# Tuning an antibody Fv against a YCII-related domain

The target, a YCII-related domain-containing protein: MYYALFYDYVPGILERRGPFRPGHLDLVRAHHERGELLMAGAWGEPVDGALFIFKADGPETIEAFVESDPYVKNGLVVAHRIRQWNVVTGGGEQ

The starting antibody Fv: VH: QVQLQESGPGLVKPSETLSLTCSISGVSMSGYYWSWIRQSPGKGLEWIGYIFSSGTTFYNPSLKSRLTISVDTSKNQFSLKITSVTAADTAVYYCASFTDSTYDAFQYWGQGTPVTVSS VL: EIVLTQSPATLSVSPGGRASLSCRASQSVMNLLSWYQQKPGQAPRLVIYGASNRATDISPRFSGSRSGTDFNLTISRMQSGDFAVYFCQQSFSDSITFGQGTKLEIK

Here is the predicted structure of the unmutated complex.
Amino acid sequence: MYYALFYDYVPGILERRGPFRPGHLDLVRAHHERGELLMAGAWGEPVDGALFIFKADGPETIEAFVESDPYVKNGLVVAHRIRQWNVVTGGGEQ
Amino acid sequence: QVQLQESGPGLVKPSETLSLTCSISGVSMSGYYWSWIRQSPGKGLEWIGYIFSSGTTFYNPSLKSRLTISVDTSKNQFSLKITSVTAADTAVYYCASFTDSTYDAFQYWGQGTPVTVSS
Amino acid sequence: EIVLTQSPATLSVSPGGRASLSCRASQSVMNLLSWYQQKPGQAPRLVIYGASNRATDISPRFSGSRSGTDFNLTISRMQSGDFAVYFCQQSFSDSITFGQGTKLEIK
Repeated sequence: MYYALFYDYVPGILERRGPFRPGHLDLVRAHHERGELLMAGAWGEPVDGALFIFKADGPETIEAFVESDPYVKNGLVVAHRIRQWNVVTGGGEQ
Repeated sequence: QVQLQESGPGLVKPSETLSLTCSISGVSMSGYYWSWIRQSPGKGLEWIGYIFSSGTTFYNPSLKSRLTISVDTSKNQFSLKITSVTAADTAVYYCASFTDSTYDAFQYWGQGTPVTVSS
Repeated sequence: EIVLTQSPATLSVSPGGRASLSCRASQSVMNLLSWYQQKPGQAPRLVIYGASNRATDISPRFSGSRSGTDFNLTISRMQSGDFAVYFCQQSFSDSITFGQGTKLEIK
């Protein structure tokens, strides 16, 4: 199953993330290497949010990612949403 | 257009302080990583550090104990100081800048200023 | 520290030919890898960012690709202005690092 994780960031995230960026990117890399996280990126100018695309058996994998994320633990994420994503094209449709 | 220009002494004596300034035109300083990068003879490029308009800094750990990067938003400038210099600090020094929109890639560069550490 | 190893150190290519430059990261940097062109006496110029995105005003003759920790810069139909030194750069870690460079020279 595919899941979309949305983050809404605090104002000034570009500067404020500095101490926590290594832990955040290591978490992203680890989930990607396990085949769980397919895509991750940010948006906005200035940056104000992010999207993470997961393939997992349930939302628990995404919930564990959020709980472990230094950005979340240190108050940089104002809100997050986990949505099951019903893919009609792309992904692993082969 | 964003333009960057380095200035400062081209010759510094060993054990003294290297001091450079980068003047910025064409943009407000907020929303950018304002960075120093050097290129030594026979070596590649080495990132020194960056600063935000707020004054928050990030330094290359190998140089951190000798570095100060400062910002003066009223002059649209940021500066570099390296204390206790040696011949190993001889390089061309660049100021450079980026936003997140280029994946932390340096889109804007000054022309570079050569600095020689010699008695 | 993430080490970027470029190969070859020097590559000779005839005008109109095709160049392929390699950059290998010592660990995964995801897509946070960029390529720069530097001509003698000039500052580096951004060519590719995010592994495969061309920078503003860069010819479509330039392309970047990634396979795991291996990254390539390809230049097709080489022109005189393409002969330069090329550097890769990663921004995955807090300590930004550059490769040692590949000199692309006329054959």

The site comprised a helical stretch of the target from Leu14 to Glu33, plus nearby Ala42, Glu45, Pro46 and Val47. The heavy chain lay mainly against target Leu14, Glu15 and Arg17, and the light chain along Arg21 to Arg29. Numbering is sequential along each chain, not by an antibody convention.

Every structure and binding outcome here was computed, not measured. Each round was built on and compared with the best design so far, called the template.

## 1. Heavy-chain 52 and light-chain 93

Lysine in place of heavy-chain Phe52, with glutamine in place of light-chain Ser93, was predicted to be highly unfavorable. Phe52, in CDR-H2, had rested against target Leu14 and Glu15, while Ser93, in CDR-L3, only grazed target Arg21. The variant could not be placed reliably. A charge beside leucine may have been costly, but the replacements were not separated.

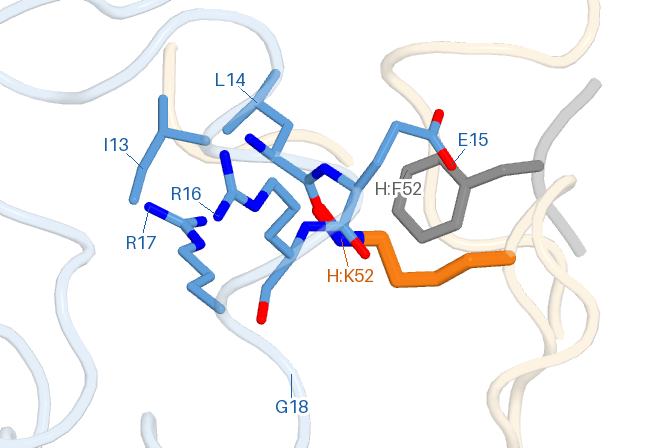
Lysine in place of heavy-chain Phe52 near target Leu14, Glu15 and Arg17, with the old side chain gray, the new one orange and target residues blue. Throughout, dashed lines are the polar contacts of just the one model drawn; some don't hold up in repeat predictions, and the text doesn't count them.

## 2. Heavy-chain 52

Leucine in place of heavy-chain Phe52 came out far worse than the template in the prediction. No dependable binding geometry emerged. Leucine kept the hydrophobic character but offered less surface to target Leu14 and Glu15, which may have mattered with this set of neighbors.

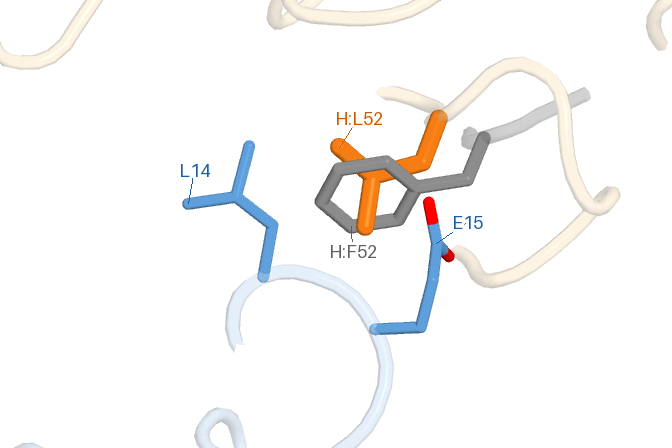
Leucine in place of heavy-chain Phe52, beside target Leu14 and Glu15.

## 3. Light-chain 92

I'd call isoleucine in place of light-chain Phe92 a heavy loser for predicted binding. This CDR-L3 ring had lain against target Leu25 and Arg29 while its backbone hydrogen-bonded to target Arg21. The variant's position was uncertain, suggesting that a branched side chain could not stand in for the flat ring.

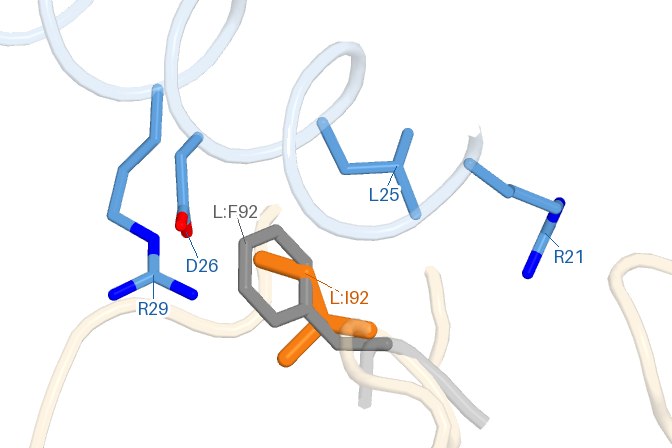
Isoleucine in place of light-chain Phe92, near target Arg21, Leu25 and Arg29.

## 4. Light-chain 92 and 94

With tyrosine in place of light-chain Phe92 and phenylalanine in place of light-chain Asp94, modelled binding was far inferior to the template's. Asp94 had leaned on target Pro22. The added hydroxyl or the bulky new ring might have crowded the helix, but no trustworthy arrangement was available to tell.

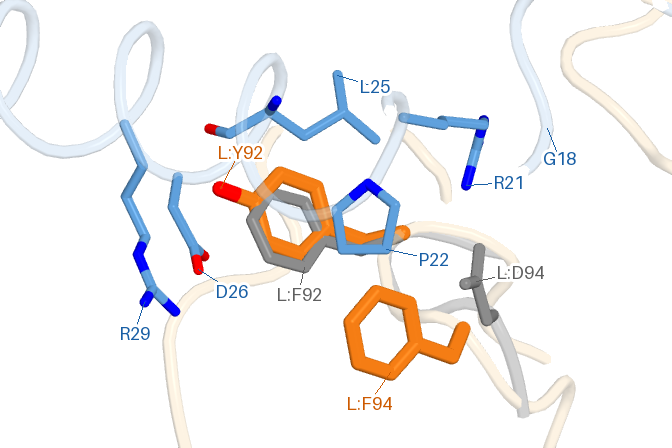
Tyrosine and phenylalanine in place of light-chain Phe92 and Asp94, laid onto the template's pose near target Pro22, Leu25 and Arg29.

## 5. Light-chain 27 and 92

When arginine went in place of light-chain Gln27 and tryptophan in place of light-chain Phe92, predicted affinity fell sharply. Gln27, in CDR-L1, had hydrogen-bonded to target Arg29. The complex was left unresolved, so charge repulsion from the arginine and crowding by the larger ring both remained possible causes.

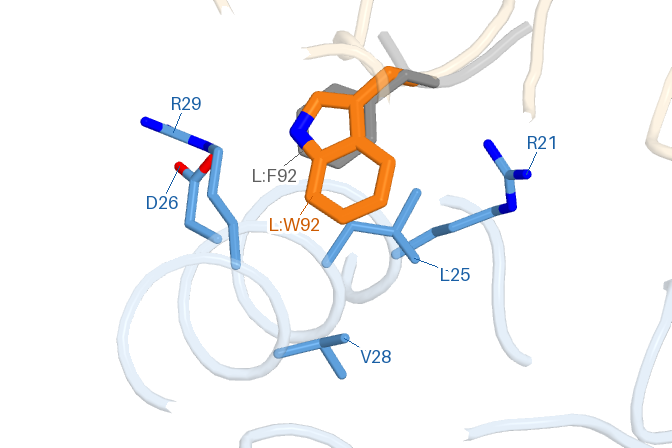
Tryptophan in place of light-chain Phe92, near target Leu25, Val28 and Arg29.

## 6. Heavy-chain 52 and 56

Histidine in place of heavy-chain Phe52, with asparagine in place of heavy-chain Thr56, performed far worse than the template in the model. Both original CDR-H2 residues had touched target Glu15, with Thr56 hydrogen-bonding to it. No convincing fit was found. The more polar pair may have covered this patch poorly.

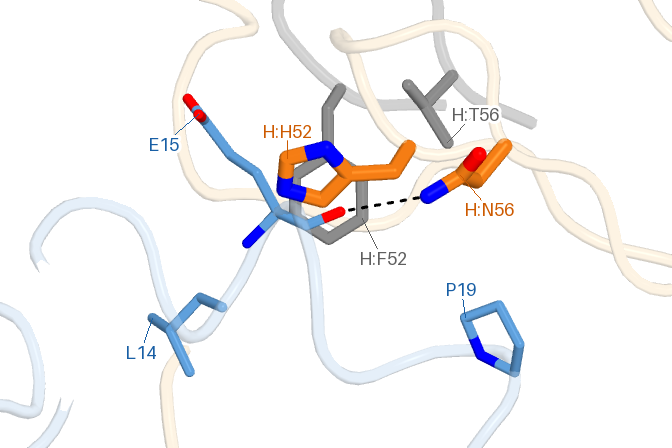
Histidine and asparagine in place of heavy-chain Phe52 and Thr56, near target Leu14 and Glu15.

## 7. Heavy-chain 52 and light-chain 28

Asparagine in place of heavy-chain Phe52, with tyrosine in place of light-chain Ser28, was computed to be strongly unfavorable. Ser28 had sat against target Arg29 and bonded to it through the backbone. The variant had no reliable placement, and either lost hydrophobic surface at 52 or added bulk at 28 could have been responsible.

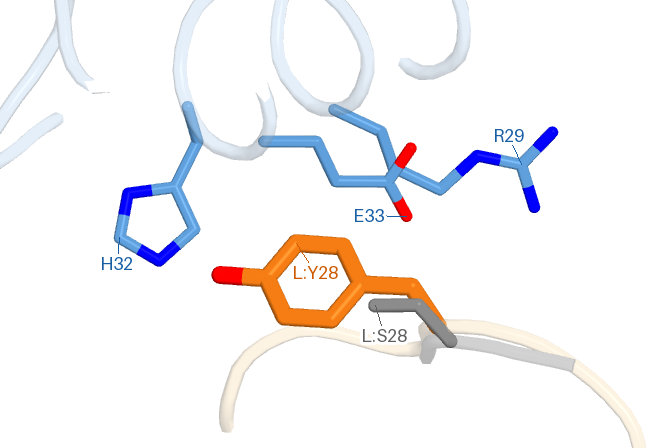
Tyrosine in place of light-chain Ser28, laid onto the template's pose near target Arg29, His32 and Glu33.

## 8. Heavy-chain 33

Phenylalanine in place of heavy-chain Tyr33 was predicted to bind better and became the template. The CDR-H1 tyrosine had contacted target Leu14 and hydrogen-bonded to target Arg17. Phenylalanine gave up that bond, kept Leu14 and also touched target Glu15, while light-chain Ser28 stopped packing against target Arg29. A purely nonpolar ring may have fitted better in this setting, though the contacts did not clearly explain the gain.

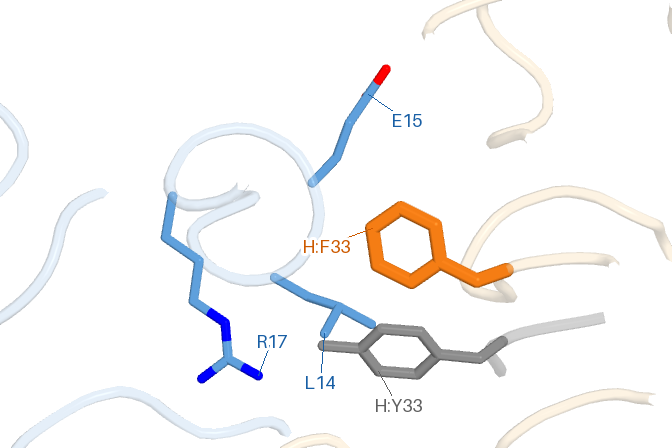
Phenylalanine in place of heavy-chain Tyr33, near target Leu14, Glu15 and Arg17.

## 9. Heavy-chain 54 and light-chain 27

Asparagine in place of heavy-chain Ser54, with aspartate in place of light-chain Gln27, was a loser for predicted binding. Asp27 turned the hydrogen bond with target Arg29 into a salt bridge, but sat near the like charge of target Glu33. Asn54 only brushed target Glu15, to which both Ser54 and heavy-chain Thr56 had been hydrogen-bonded, and both bonds vanished. These costs apparently outweighed the bridge.

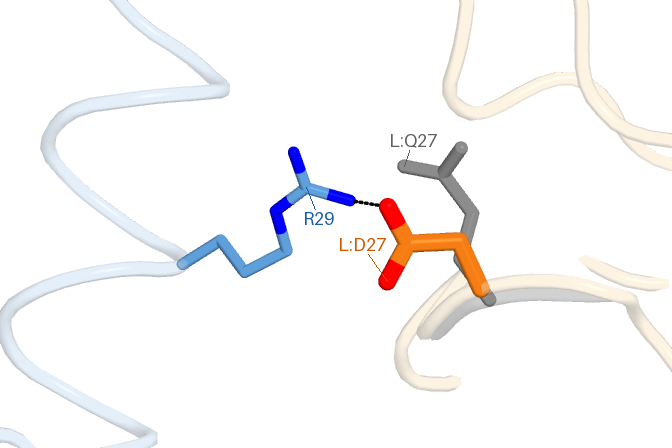
Aspartate in place of light-chain Gln27, beside target Arg29.

## 10. Heavy-chain 52 and light-chain 27

Set against the template, the variant with leucine in place of heavy-chain Phe52 and glutamate in place of light-chain Gln27 showed superior predicted binding, and both replacements were carried forward. Glu27 formed a salt bridge with target Arg29, without the close approach to target Glu33 seen with aspartate. Leu52 touched target Leu14 and Glu15, where Phe52 had by then reached only Glu15.

Heavy-chain Asp100 took over a salt bridge to target Arg17 from heavy-chain Asp104, and heavy-chain Thr56 lost its bond to target Glu15. Leucine alone had fared badly in round 2, so its effect seemed to depend on the accompanying residues.

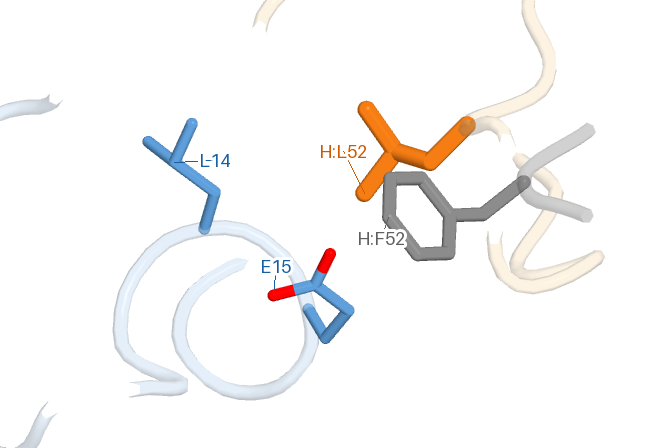
Leucine in place of heavy-chain Phe52, with target Leu14 and Glu15.

## 11. Heavy-chain 58 and 100

With histidine in place of heavy-chain Phe58 and leucine in place of heavy-chain Asp100, expected affinity fell. His58 lost the faint contact that CDR-H2 had made with target Gly18. Leu100, in CDR-H3, kept contact with target Val47 and added Leu14, but could not form the salt bridge to target Arg17. Heavy-chain Leu52 also left target Leu14, and heavy-chain Ser101 lost a hydrogen bond to target Glu45. The new packing seemed a poor trade.

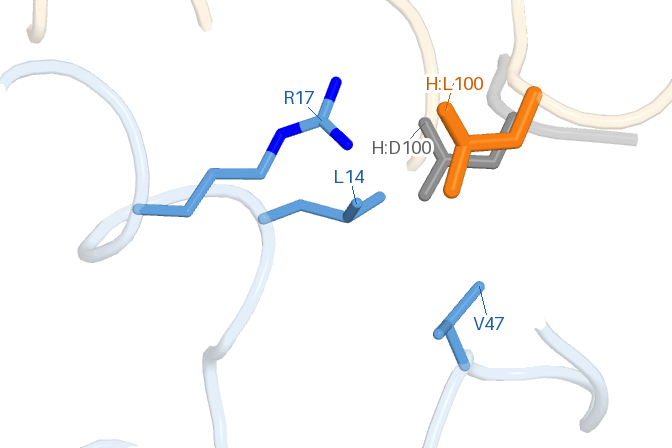
Leucine in place of heavy-chain Asp100, near target Leu14, Arg17 and Val47.

## 12. Light-chain 27

Asparagine in place of light-chain Glu27 performed far worse than the template in the prediction. The shorter, neutral side chain lost the salt bridge to target Arg29 and found no lasting partner. Backbone hydrogen bonds from light-chain Ser28 to target Arg29 and from light-chain Phe92 to target Arg21 also disappeared. This single replacement suggested that glutamate helped hold both light-chain loops on the helix.

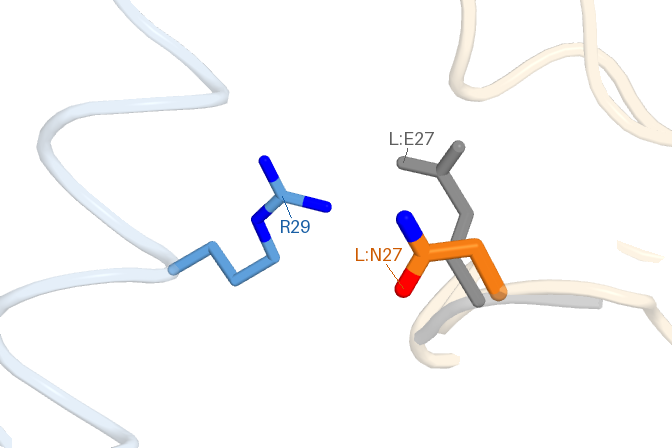
Asparagine in place of light-chain Glu27, near target Arg29.

## 13. Heavy-chain 100

Isoleucine in place of heavy-chain Asp100 was unfavorable for modelled binding. It touched target Leu14 but surrendered the contacts with target Arg17 and Val47. As in round 11, heavy-chain Leu52 lost target Leu14 and heavy-chain Ser101 lost target Glu45. A new salt bridge between light-chain Asp94 and target Arg21 did not compensate. A hydrophobic residue at 100 appeared to unsettle its neighbors.

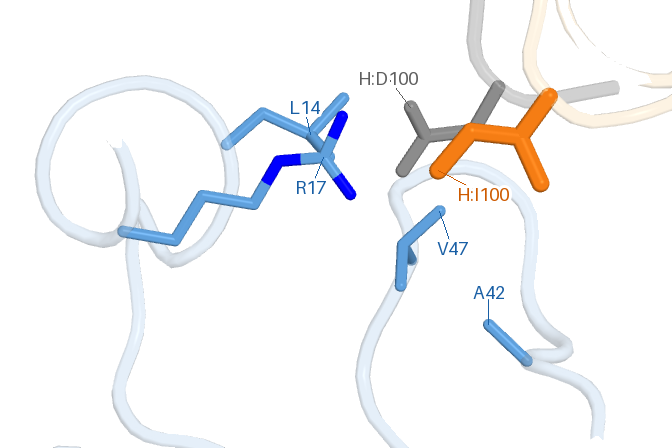
Isoleucine in place of heavy-chain Asp100, near target Leu14, Arg17 and Val47.

## 14. Heavy-chain 54 and light-chain 27

Threonine in place of heavy-chain Ser54, with glutamine in place of light-chain Glu27, was computed to bind far worse. Ser54 had rested on target Glu15, and Glu27 had paired with target Arg29. The variant could not be positioned with confidence. Losing the charge was a plausible cause given round 12, although threonine's extra methyl could have contributed.

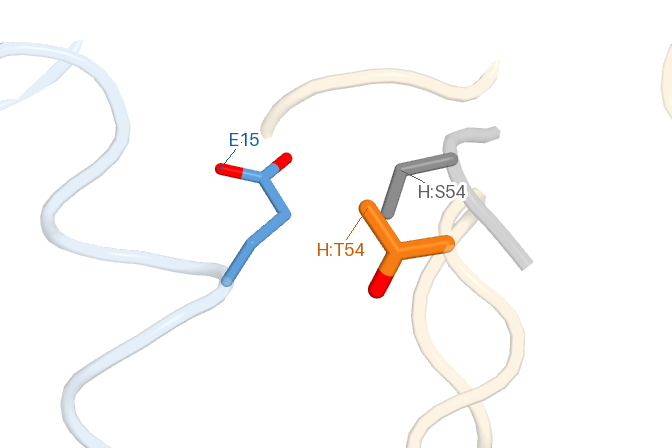
Threonine in place of heavy-chain Ser54, beside target Glu15.

## 15. Light-chain 28 and 93

I'd call threonine in place of light-chain Ser28, with asparagine in place of light-chain Ser93, a big loser for predicted binding. Thr28 preserved the contacts with target Arg29 and added a hydrogen bond to target Glu33. Asn93 reached target Pro22 and hydrogen-bonded to target Asp26, where serine had only skimmed Arg21.

However, light-chain Met30 shifted from target Val28 to His32, and light-chain Ser91 and Phe92 lost their backbone bonds to target Arg21. Those bonds probably mattered more than the gains, which included a salt bridge from light-chain Asp94 to the same arginine.

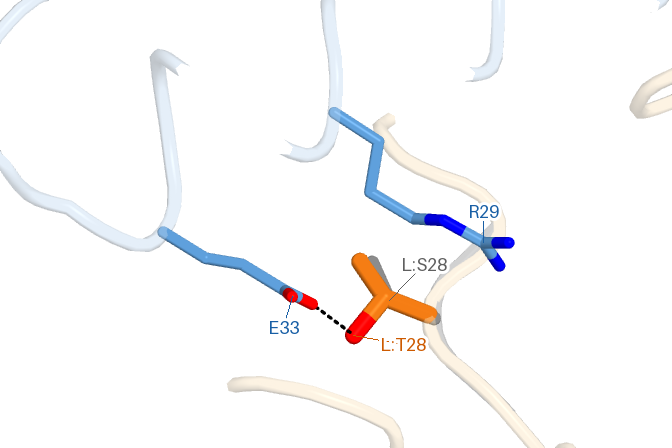
Threonine in place of light-chain Ser28, near target Arg29 and Glu33.

## 16. Heavy-chain 32 and 33

The variant with arginine in place of heavy-chain Tyr32 and tyrosine in place of heavy-chain Phe33 showed superior modelled binding and became the template. Neither residue at 32 made steady contact with the target. Tyr33 kept the packing on target Leu14 and added hydrogen bonds to its backbone and to target Arg17.

Heavy-chain Thr56 regained its bond to target Glu15, and heavy-chain Ser101 met target Leu14. Yet heavy-chain Asp100 lost target Arg17 and Val47 and lay near the like charge of target Glu45. Since removing the hydroxyl at 33 had helped in round 8, its value probably depended on context, and an indirect role for Arg32 could not be excluded.

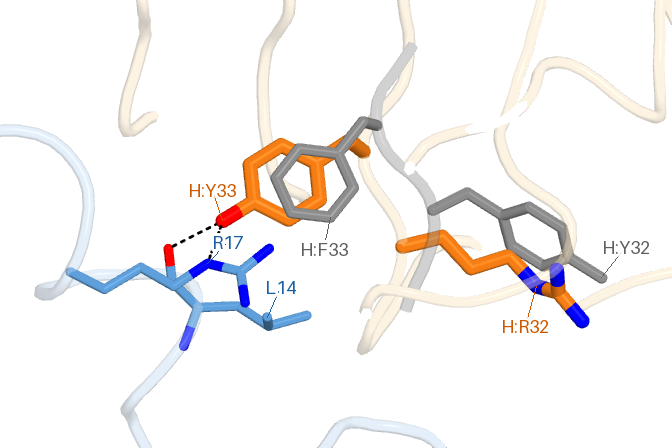
Arginine and tyrosine in place of heavy-chain Tyr32 and Phe33, with target Leu14 and Arg17.

## 17. Light-chain 91

When tyrosine went in place of light-chain Ser91, predicted affinity dropped steeply. This CDR-L3 position kept its backbone bond to target Arg21 and added packing against it. However, heavy-chain Thr56 lost its bond to target Glu15, and heavy-chain Ser101 moved from target Leu14 toward Glu45. The bulky ring may have nudged the heavy chain, though these shifts did not fully explain so large a loss.

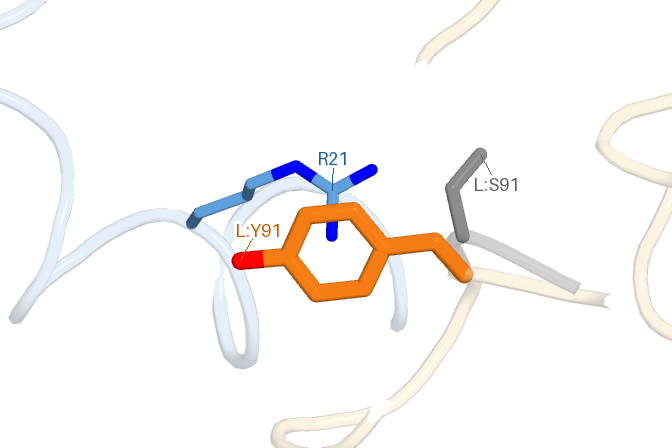
Tyrosine in place of light-chain Ser91, beside target Arg21.

## What the predictions favor

The best design came from round 16: VH: QVQLQESGPGLVKPSETLSLTCSISGVSMSGRYWSWIRQSPGKGLEWIGYILSSGTTFYNPSLKSRLTISVDTSKNQFSLKITSVTAADTAVYYCASFTDSTYDAFQYWGQGTPVTVSS VL: EIVLTQSPATLSVSPGGRASLSCRASESVMNLLSWYQQKPGQAPRLVIYGASNRATDISPRFSGSRSGTDFNLTISRMQSGDFAVYFCQQSFSDSITFGQGTKLEIK

It differed from the start by heavy-chain Arg32 and Leu52 and light-chain Glu27. Its predicted binding was far better, and its interface was modelled with confidence.

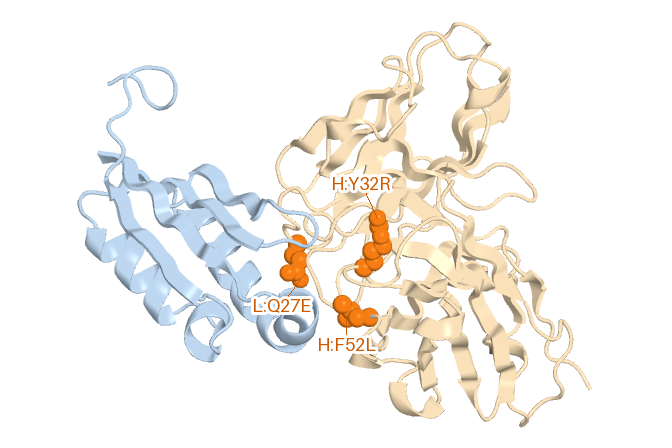
The final complex, with the target pale blue, the binder pale orange and side chains that differ from the start as orange spheres.

On the light chain, the predictions favor glutamate at 27 to pair with target Arg29, and phenylalanine at 92 to cover target Leu25 and Arg29, with Met30 packing alongside. They favor a small serine at 91 and intact backbone bonds from 91 and 92 to target Arg21.

On the heavy chain, they favor an aromatic ring at 33 and a hydrophobic residue at 52 against target Leu14, with the exact choices depending on context. Small hydroxyl-bearing residues at 54 and 56 suit target Glu15. In the final model Asp104 bridged target Arg17 and Arg21, and Ser101 touched target Leu14, Arg17 and Val47, though neither position was varied.

The predictions argue against asparagine at light-chain 27, isoleucine at light-chain 92, a bulky ring at light-chain 91 and branched hydrophobic residues at heavy-chain 100. They also caution against gaining peripheral contacts at the expense of the backbone bonds to target Arg21.